# Shaping a nanobody against the phosphatase SixA

The target is SixA, a phosphohistidine phosphatase from Cellvibrionaceae, possibly represented here by a single domain. Its binding site combines a short strand with neighbouring loops and helices.

Target sequence: MELFVLRHGHAEAEASSDSLRPLSATGAKEIAEIYSKCSDSLANVELILVSPYVRAQQTLSTLTDLSPHLQNVPQQTTTLLVPGASSMAIIDYLYTQATECSVGSILLVSHQPLVGTLVDSLCNLDPGCYRMGTAAMASIDADVVAAGCAELRWLRHP

Starting nanobody: DVQLVESGGGSVQAGGSLRLSCAASGKGFIPFNMGWFRQAPGKEREGVAAGNTIFDTTYYADSVKGRFTVSLDNAENTVYLQMNSLKPEDTALYYCAASVIDNDNPLRPSGYDYWGQGTQVTVSS

Backbone model:
């Protein structure tokens, strides 16, 4: 399985709650920049998993506005990708998609600290070895979707 | 390992009230929807009421609107069903359910992957 882990773009500081903080204008520019660096790699994505938080949803909509291919990819909104979620829970779900649903390439749109923990866990990396800033994207090659069983192909920043 | 633990079932006379509760356990488990379903003898399982934990929206079957109230305690991963003005036709086994994926109809059983054991509600005339 090929995994792409995207941290949402820069978000506004003010909202009625954290889940409602919207993507900023700076965040939208970051998404355009990371897309320009990754568009060829994303051409084979078969499924998109995205956090219900507004900034993640808007990150995805900004990305799909730039990509005709991604507009046609099935999307699942899930609490497996909210900031406080367990990396084990999303790893188990990805394993099921790979083995039971034969999904070969997935884009995840999520938040810190989860995106960092997920990359570190899958790729057996020391915590803090790689920094995932806003709109950073990691590409992971996971023949087996399990902790310590994947390889980080690249990490790109906007 | 996610577990849903229901409580509050029992017997009441028609016109009475009951309050069901269901706590979801599991480290890092964050439900998207939690809901209540019921199955009477000889009938299919049907959605009763559900709530969305992220947006605080609620959903009700037409047969229970105005009588039942669903509420969520997101800090405790707990869903409640306040059942007022109970009728004999409300007699059923009541199930708690949870999902982590958004679904198009929160009252459809097929959208839920986590289920409790059920609690009996019996309403006598």
């Amino acid at each position: 399985m090929e995994l792409f882990v995207l941290r949402h773009g820069h978000a506004e500081a003010e909202a009625s709650s954290d889940s409602l903080r919207p993507l900023s204008a700076t965040g939208a520019k970051e998404i355009a920049e990371i897309y320009s660096k990754c568009s060829d790699s994303l051409a084979n994505v078969e499924l998109i998993l995205v956090s219900p938080y507004v900034r993640a949803q808007q990150t995805l909509s900004t990305l799909t506005d730039l990509s005709p291919h991604l507009q046609n990819v099935p999307q699942q909104t899930t609490t497996l990708l909210v900031p406080g979620a367990s990396s084990m829970a999303i790893i188990d779900y990805l394993y099921t998609q790979a083995t039971e649903c034969s999904v070969g390439s997935i884009l995840l749109v999520s938040h810190q600290p989860l995106v960092g923990t997920l990359v570190d866990s899958l790729c057996n990396l020391d915590p803090g070895c790689y920094r995932m800033g806003t709109a950073a994207m990691a590409s992971i090659d996971a023949d087996v979707v399990a902790a310590g069983c994947a390889e980080l192909r690249w990490l790109r920043h906007p | 390992d996610v577990q849903l633990v229901e409580s509050g079932g029992g017997s009441v006379q028609a016109g009475g009230s009951l309050r069901l509760s269901c706590a979801a356990s599991g480290k890092g488990f964050i439900p998207f929807n939690m809901g209540w379903f019921r199955q009477a003898p000889g009938k299919e399982r049907e959605g009763v009421a559900a709530g969305n934990t992220i947006f605080d929206t609620t959903y009700y079957a037409d047969s229970v609107k105005g009588r039942f109230t669903v509420s969520l305690d997101n800090a405790e991963n707990t869903v409640y069903l306040q059942m007022n003005s109970l009728k004999p036709e409300d007699t059923a086994l009541y199930y708690c359910a949870a999902s982590v994926i958004d679904n198009d109809n929160p009252l459809r059983p097929s959208g839920y992957d986590y289920w409790g054991q059920g609690t009996q509600v019996t309403v006598s005339s």

Numbering runs sequentially along each chain, without an antibody scheme. Every mutation is in the nanobody, whose binding loops are CDR1, CDR2 and CDR3. All structures and outcomes are model predictions, and experiments might show something different. Each variant is made from and compared with the current lead, initially the starting nanobody.

## CDR3 and its neighbours at the target strand

What happens with Phe32 to Glu and Val100 to Ala together? Phe32, in CDR1, rests against the target's Pro52, Thr77 and Thr79. Val100, in CDR3, touches the target's Leu80 and hydrogen-bonds through its backbone to Thr78 and Thr79.

Result: The variant comes out far behind in the prediction, with no reliable placement on SixA. Losing nonpolar bulk in two places while adding a charge may be responsible.

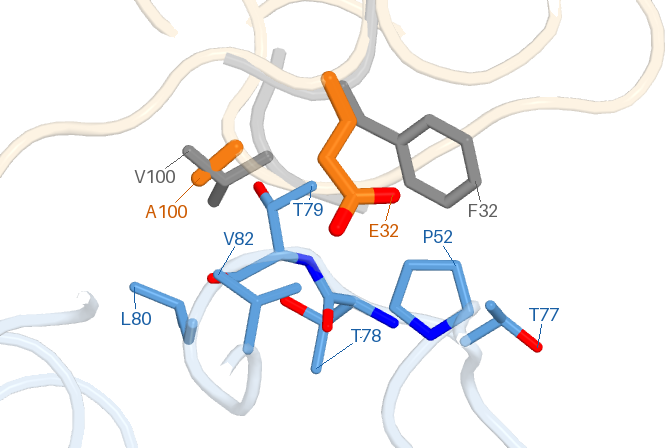
Phe32 to Glu and Val100 to Ala, laid onto the earlier pose near SixA's Pro52, Thr79 and Leu80, with old side chains gray, new ones orange and target residues blue. Dashes in these pictures mark polar contacts in a single prediction; the text goes by what most predictions agree on, which may be fewer bonds.

How does Phe55 to Leu fare with Val100 to Glu? Phe55, in CDR2, lies against the target's Pro52, and Val100 against its Leu80.

Result: The prediction puts this pair far behind, and the model cannot settle on a bound arrangement. Neither mutation can be blamed separately.

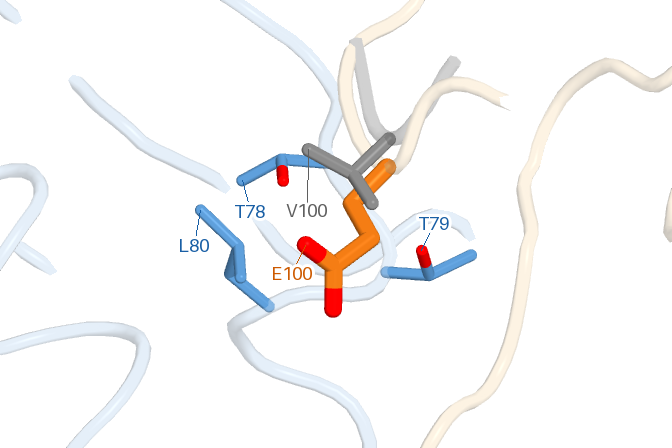
Val100 to Glu beside SixA's Thr78, Thr79 and Leu80.

What does Asp102 to Phe do? Asp102, in CDR3, touches the target's Thr77 and shares a backbone hydrogen bond with it.

Result: It comes out ahead in the prediction and becomes the current lead. Phe102 keeps both interactions, though the nanobody's Phe55 leaves SixA's Pro52. The contacts do not explain the gain, but an uncharged ring may be easier than a carboxylate to shield from water.

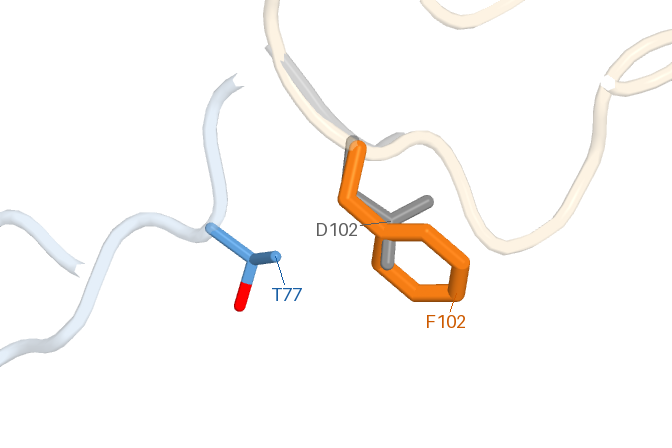
Asp102 to Phe beside SixA's Thr77.

What follows from Ile101 to Leu? Ile101, also in CDR3, leans on the target's helical Tyr93.

Result: The two designs come out level in the prediction, so isoleucine stays. Leu101 only grazes the target's Gln76, Thr77, Thr78 and Tyr93, suggesting that isoleucine's contact contributes little.

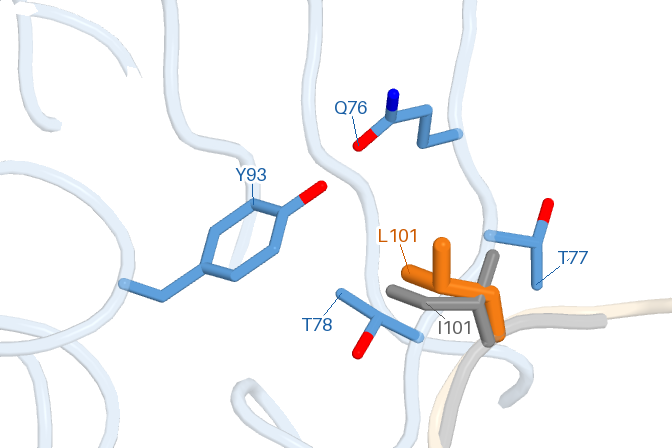
Ile101 to Leu near SixA's Gln76, Thr77, Thr78 and Tyr93.

How do Ile101 to Arg and Phe102 to Met work together? The old side chains meet the target's Tyr93 and Thr77, respectively.

Result: This variant falls far behind in the prediction. Arg101 touches the target's Gln76 instead of Tyr93, Met102 preserves the Thr77 interactions, and the nanobody's Phe32 loses SixA's Thr77 and Thr78. The new charge, the lost ring or both could be responsible.

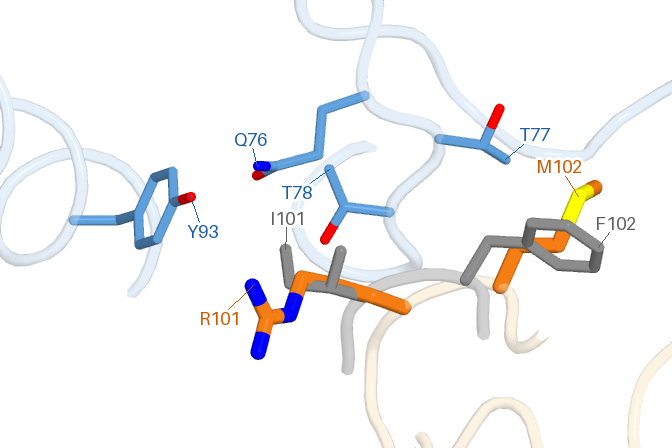
Ile101 to Arg and Phe102 to Met near SixA's Gln76, Thr77 and Tyr93.

What about Val100 to Ala alone? Valine's side chain meets the target's Leu80 while its backbone bonds to Thr78 and Thr79.

Result: Alanine comes out behind in the prediction. All those interactions persist, so the likely cost is a smaller side chain covering less of SixA's Leu80.

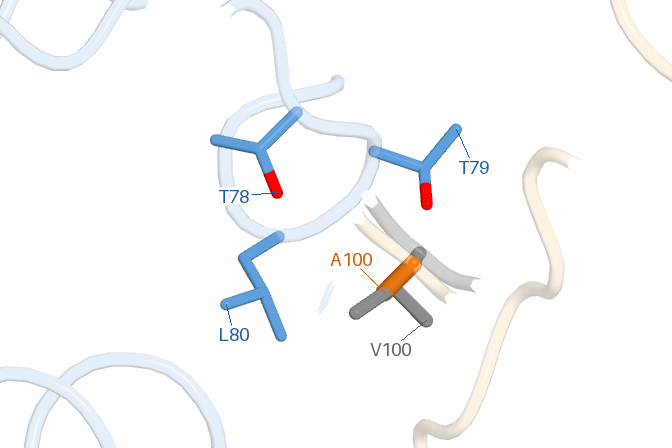
Val100 to Ala beside SixA's Thr78, Thr79 and Leu80.

## CDR1, CDR2 and the central threonines

What do Gly28 to Asp and Pro31 to Ile do in CDR1? Gly28 brushes the target's Ala85 and Ser86, and Pro31 brushes its Thr79.

Result: The prediction leaves the variant far behind. Asp28 only skims SixA's Ser86 and Ile31 its Thr79, so contacts explain little. Losing proline's constraint on the loop, or adding a charge, may matter.

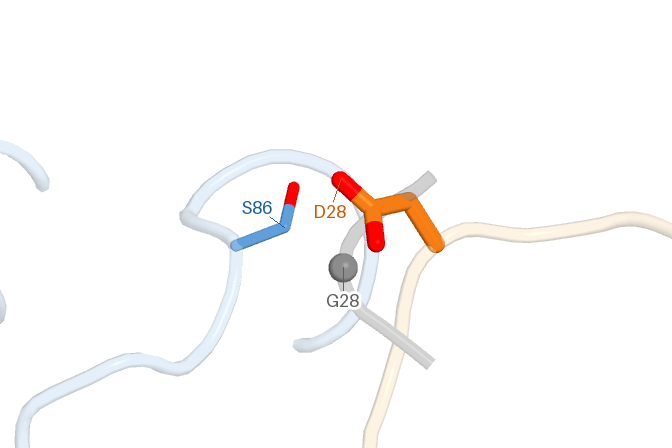
Gly28 to Asp beside SixA's Ser86.

How does CDR2 respond to Ile54 to Val with Phe55 to Leu? Ile54 sits against the target's Pro52 and Thr79, while Phe55 currently has no lasting contact.

Result: The pair comes out behind in the prediction. Val54 keeps SixA's Pro52 but loses Thr79, and Leu55 finds no stable partner. Valine's shorter reach is a plausible cause, though it is not isolated.

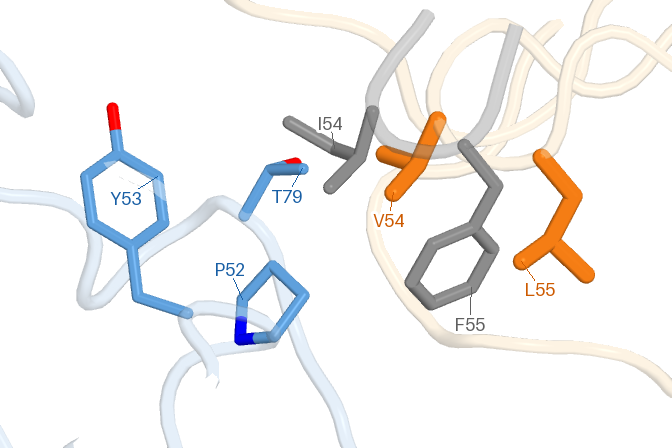
Ile54 to Val and Phe55 to Leu near SixA's Pro52, Tyr53 and Thr79.

What comes of combining Phe32 to Leu, Ile54 to Val and Phe102 to Tyr? On the target, Phe32 covers Pro52 and Thr77 through Thr79, Ile54 touches Pro52 and Thr79, and Phe102 pairs with Thr77.

Result: In the prediction, the combination ends up behind. Leu32 retains only SixA's Thr79 and Val54 only its Pro52, while Tyr102 keeps the Thr77 interactions. Shrinking two side chains that share a patch may leave it underfilled.

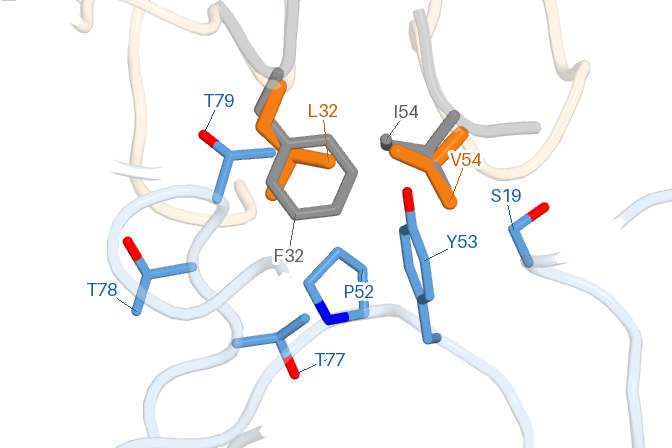
Phe32 to Leu and Ile54 to Val near SixA's Pro52, Thr77, Thr78 and Thr79.

What is the effect of Val100 to Ile? Valine contacts the target's Leu80, with backbone bonds to Thr78 and Thr79.

Result: The prediction has them about even, and valine stays. Ile100 still meets SixA's Leu80 and bonds to both threonines, though less extensively to Thr79. The extra carbon apparently adds nothing useful.

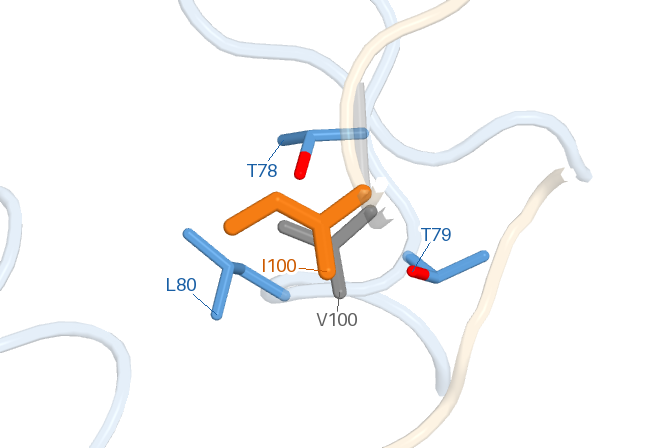
Val100 to Ile beside SixA's Thr78, Thr79 and Leu80.

How does Gly28 to Thr fare with Asn33 to Tyr? Gly28 skims the target's Ala85 and Ser86, and Asn33 makes no consistent contact.

Result: This variant comes out ahead in the prediction, and both mutations enter the current lead. Thr28 settles against SixA's Ser86, while Tyr33 has no regular partner. Elsewhere, the nanobody's Phe55 gains the target's Leu20 and Pro52, Ile30 loses its packing against Thr79, and Phe32 loses Thr78. The gain may reflect the new contact or a repositioning of the loops.

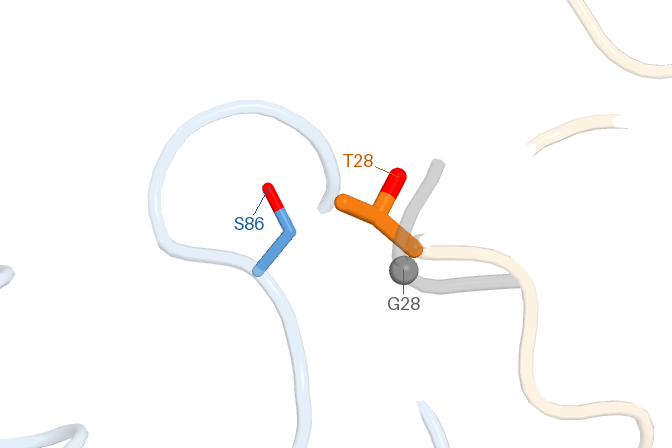
Gly28 to Thr beside SixA's Ser86.

What does Phe32 to Leu do by itself? The ring now touches the target's Pro52, Thr77 and Thr79.

Result: It comes out level in the prediction and is not kept. Leu32 holds SixA's Pro52 and Thr79 but gives up Thr77, while the nanobody's Ile30 regains its packing against Thr79, perhaps compensating.

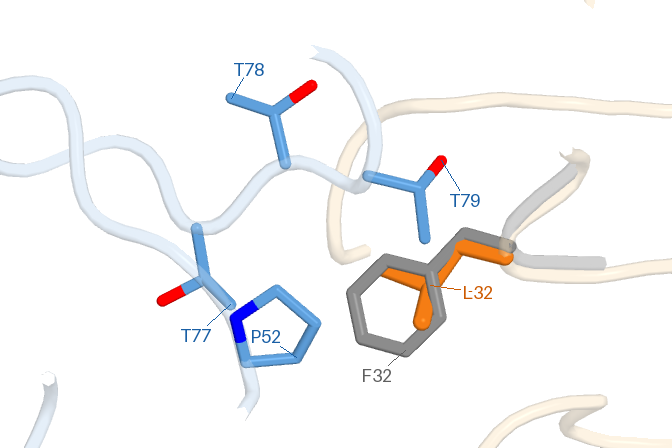
Phe32 to Leu near SixA's Pro52, Thr77 and Thr79.

What if Phe32 to Leu comes with Thr53 to Phe and Phe102 to Tyr? Phe32 touches the target's Pro52, Thr77 and Thr79, Thr53 in CDR2 has no lasting contact, and Phe102 pairs with the target's Thr77.

Result: The prediction places the trio ahead, making it the current lead. Leu32 and Ile30 behave as in the previous variant, Tyr102 keeps the bond and contact with SixA's Thr77, and Phe53 finds no stable partner. Since leucine alone is neutral, the other mutations probably contribute, but the contacts do not show how.

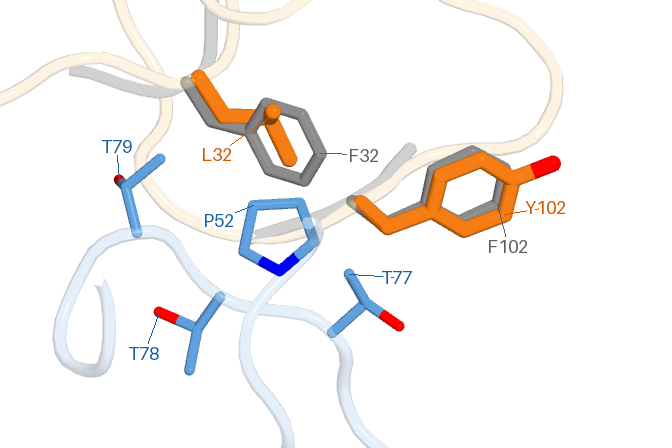
Phe32 to Leu and Phe102 to Tyr near SixA's Pro52, Thr77 and Thr79.

## From the helical tyrosine to the adjoining target loop

How does Ile101 to Phe fare? Isoleucine's only firm partner is the target's Tyr93.

Result: Phenylalanine comes out ahead in the prediction and joins the current lead. It touches SixA's Gln76 and Thr78 as well as Tyr93. The broad nonpolar ring probably spans strand and helix better than isoleucine can.

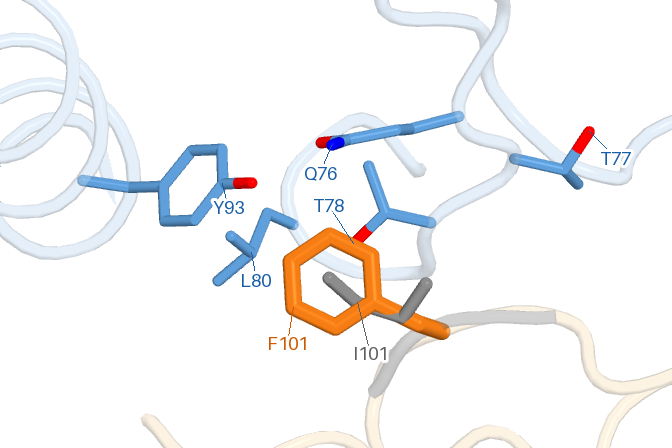
Ile101 to Phe near SixA's Gln76, Thr78 and Tyr93.

What does Val100 to Glu do on its own? Valine still touches the target's Leu80 and bonds to Thr78 and Thr79.

Result: The variant draws level in the prediction, so valine stays. Glu100 keeps these interactions, the nanobody's Phe101 gains SixA's Leu80, and Ile30 loses the target's Gly84. Glutamate's methylene groups may stand in for valine. Its earlier setback alongside Leu55 therefore seems to depend on that partner or on the earlier design.

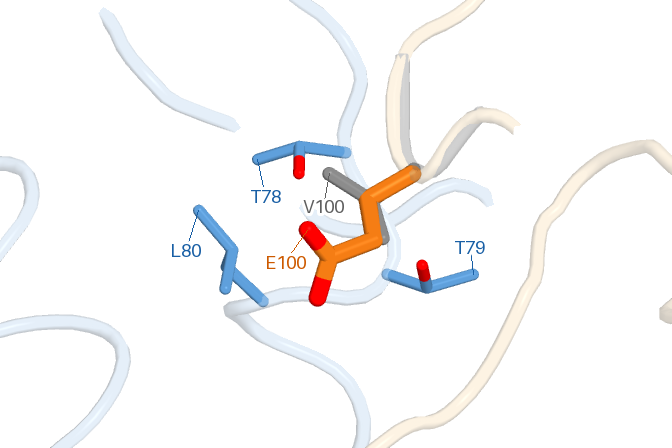
Val100 to Glu beside SixA's Thr78, Thr79 and Leu80.

What follows from Pro31 to Leu, Phe101 to Val and Tyr102 to Glu? On the target, Pro31 grazes Thr79, Phe101 spans Gln76, Thr78 and Tyr93, and Tyr102 pairs with Thr77.

Result: This combination comes out far behind in the prediction. Leu31 and Val101 make only glancing contacts, Glu102 keeps the interactions with SixA's Thr77, and the nanobody's Thr28 leaves the target's Ser86. The lost rings, the new charge and the missing proline could each contribute.

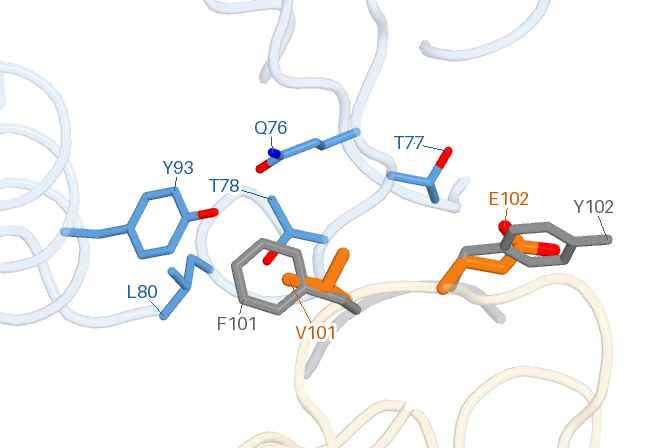
Phe101 to Val and Tyr102 to Glu near SixA's Gln76, Thr77, Thr78 and Tyr93.

What is the effect of Phe101 to Tyr? The existing ring lies against the target's Gln76, Thr78 and Tyr93.

Result: The prediction puts tyrosine far behind. It keeps SixA's Thr78 and Tyr93 but loses Gln76. The added hydroxyl may crowd the site or be buried without a hydrogen-bonding partner.

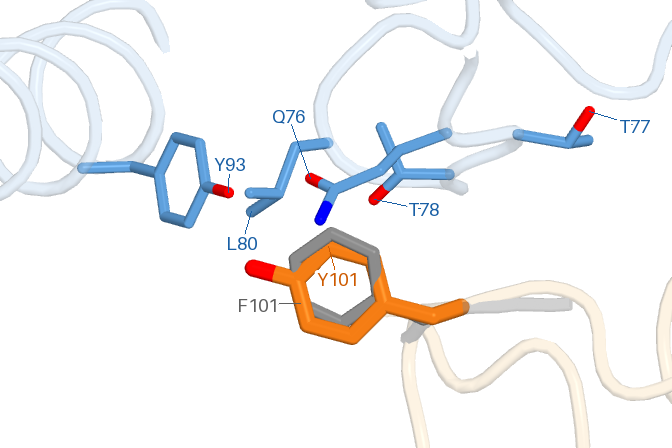
Phe101 to Tyr near SixA's Gln76, Thr78 and Tyr93.

How does Ile30 to Gln fare? Ile30, in CDR1, nestles against the target's Thr79, Val82, Gly84 and Ala85, with a backbone hydrogen bond to Thr79.

Result: Glutamine comes out behind in the prediction. It keeps the bond and touches SixA's Thr79 and Val82, but loses Gly84 and Ala85, while the nanobody's Phe55 loses the target's Pro52. A polar amide probably suits this largely nonpolar patch less well.

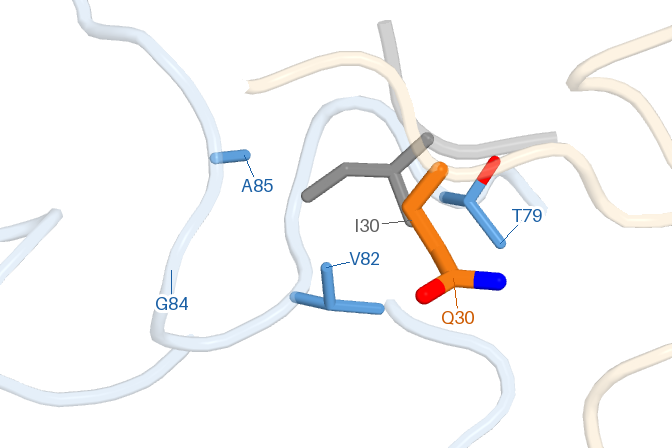
Ile30 to Gln near SixA's Thr79, Val82, Gly84 and Ala85.

## What this target wants from a binder

The best design carries Gly28 to Thr, Phe32 to Leu, Asn33 to Tyr, Thr53 to Phe, Ile101 to Phe and Asp102 to Tyr. It comes out far ahead of the starting nanobody in the prediction, with a confidently modelled interface.

Final nanobody: DVQLVESGGGSVQAGGSLRLSCAASGKTFIPLYMGWFRQAPGKEREGVAAGNFIFDTTYYADSVKGRFTVSLDNAENTVYLQMNSLKPEDTALYYCAASVFYNDNPLRPSGYDYWGQGTQVTVSS

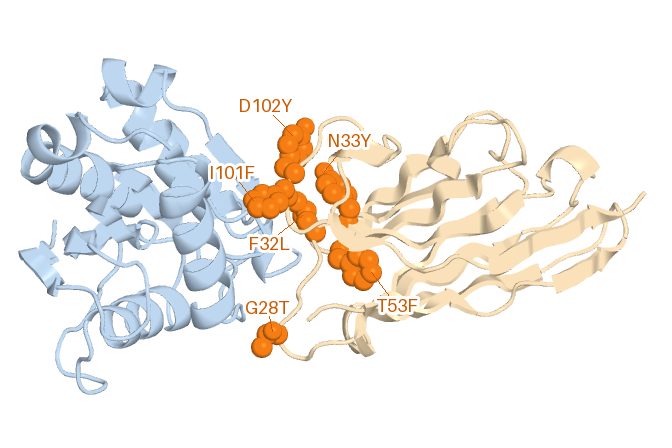
The whole final complex, with SixA pale blue, the nanobody pale orange and side chains that differ from the start as orange spheres.

The predictions favor a CDR3 whose backbone hydrogen-bonds to the target's Thr77 through Thr79. Nanobody position 100 does best with something larger than alanine against SixA's Leu80: valine, isoleucine and, in one setting, glutamate all serve. Position 101 favors phenylalanine across the target's Gln76, Thr78 and Tyr93, and position 102 an aromatic ring beside its Thr77.

In CDR1, the predictions favor nonpolar Ile30 against the target's Val82, Gly84 and Ala85, with leucine or phenylalanine at 32 over its Pro52 and Thr79. In CDR2, Ile54 meets SixA's Pro52, Tyr53 and Thr79 and bonds through its backbone to Ser19, while Phe55 covers the target's Leu20 and Pro52. The nanobody's Thr28, Tyr33 and Phe53 arrive only in combinations, so their separate value is unknown.

The clearest predicted liabilities in the nanobody are tyrosine at 101, alanine at 100 and glutamine at 30. Replacing Pro31, shortening Ile54, putting leucine at 55 or adding charge at 28, 32, 101 or 102 also calls for caution, though that evidence comes only from combined mutations.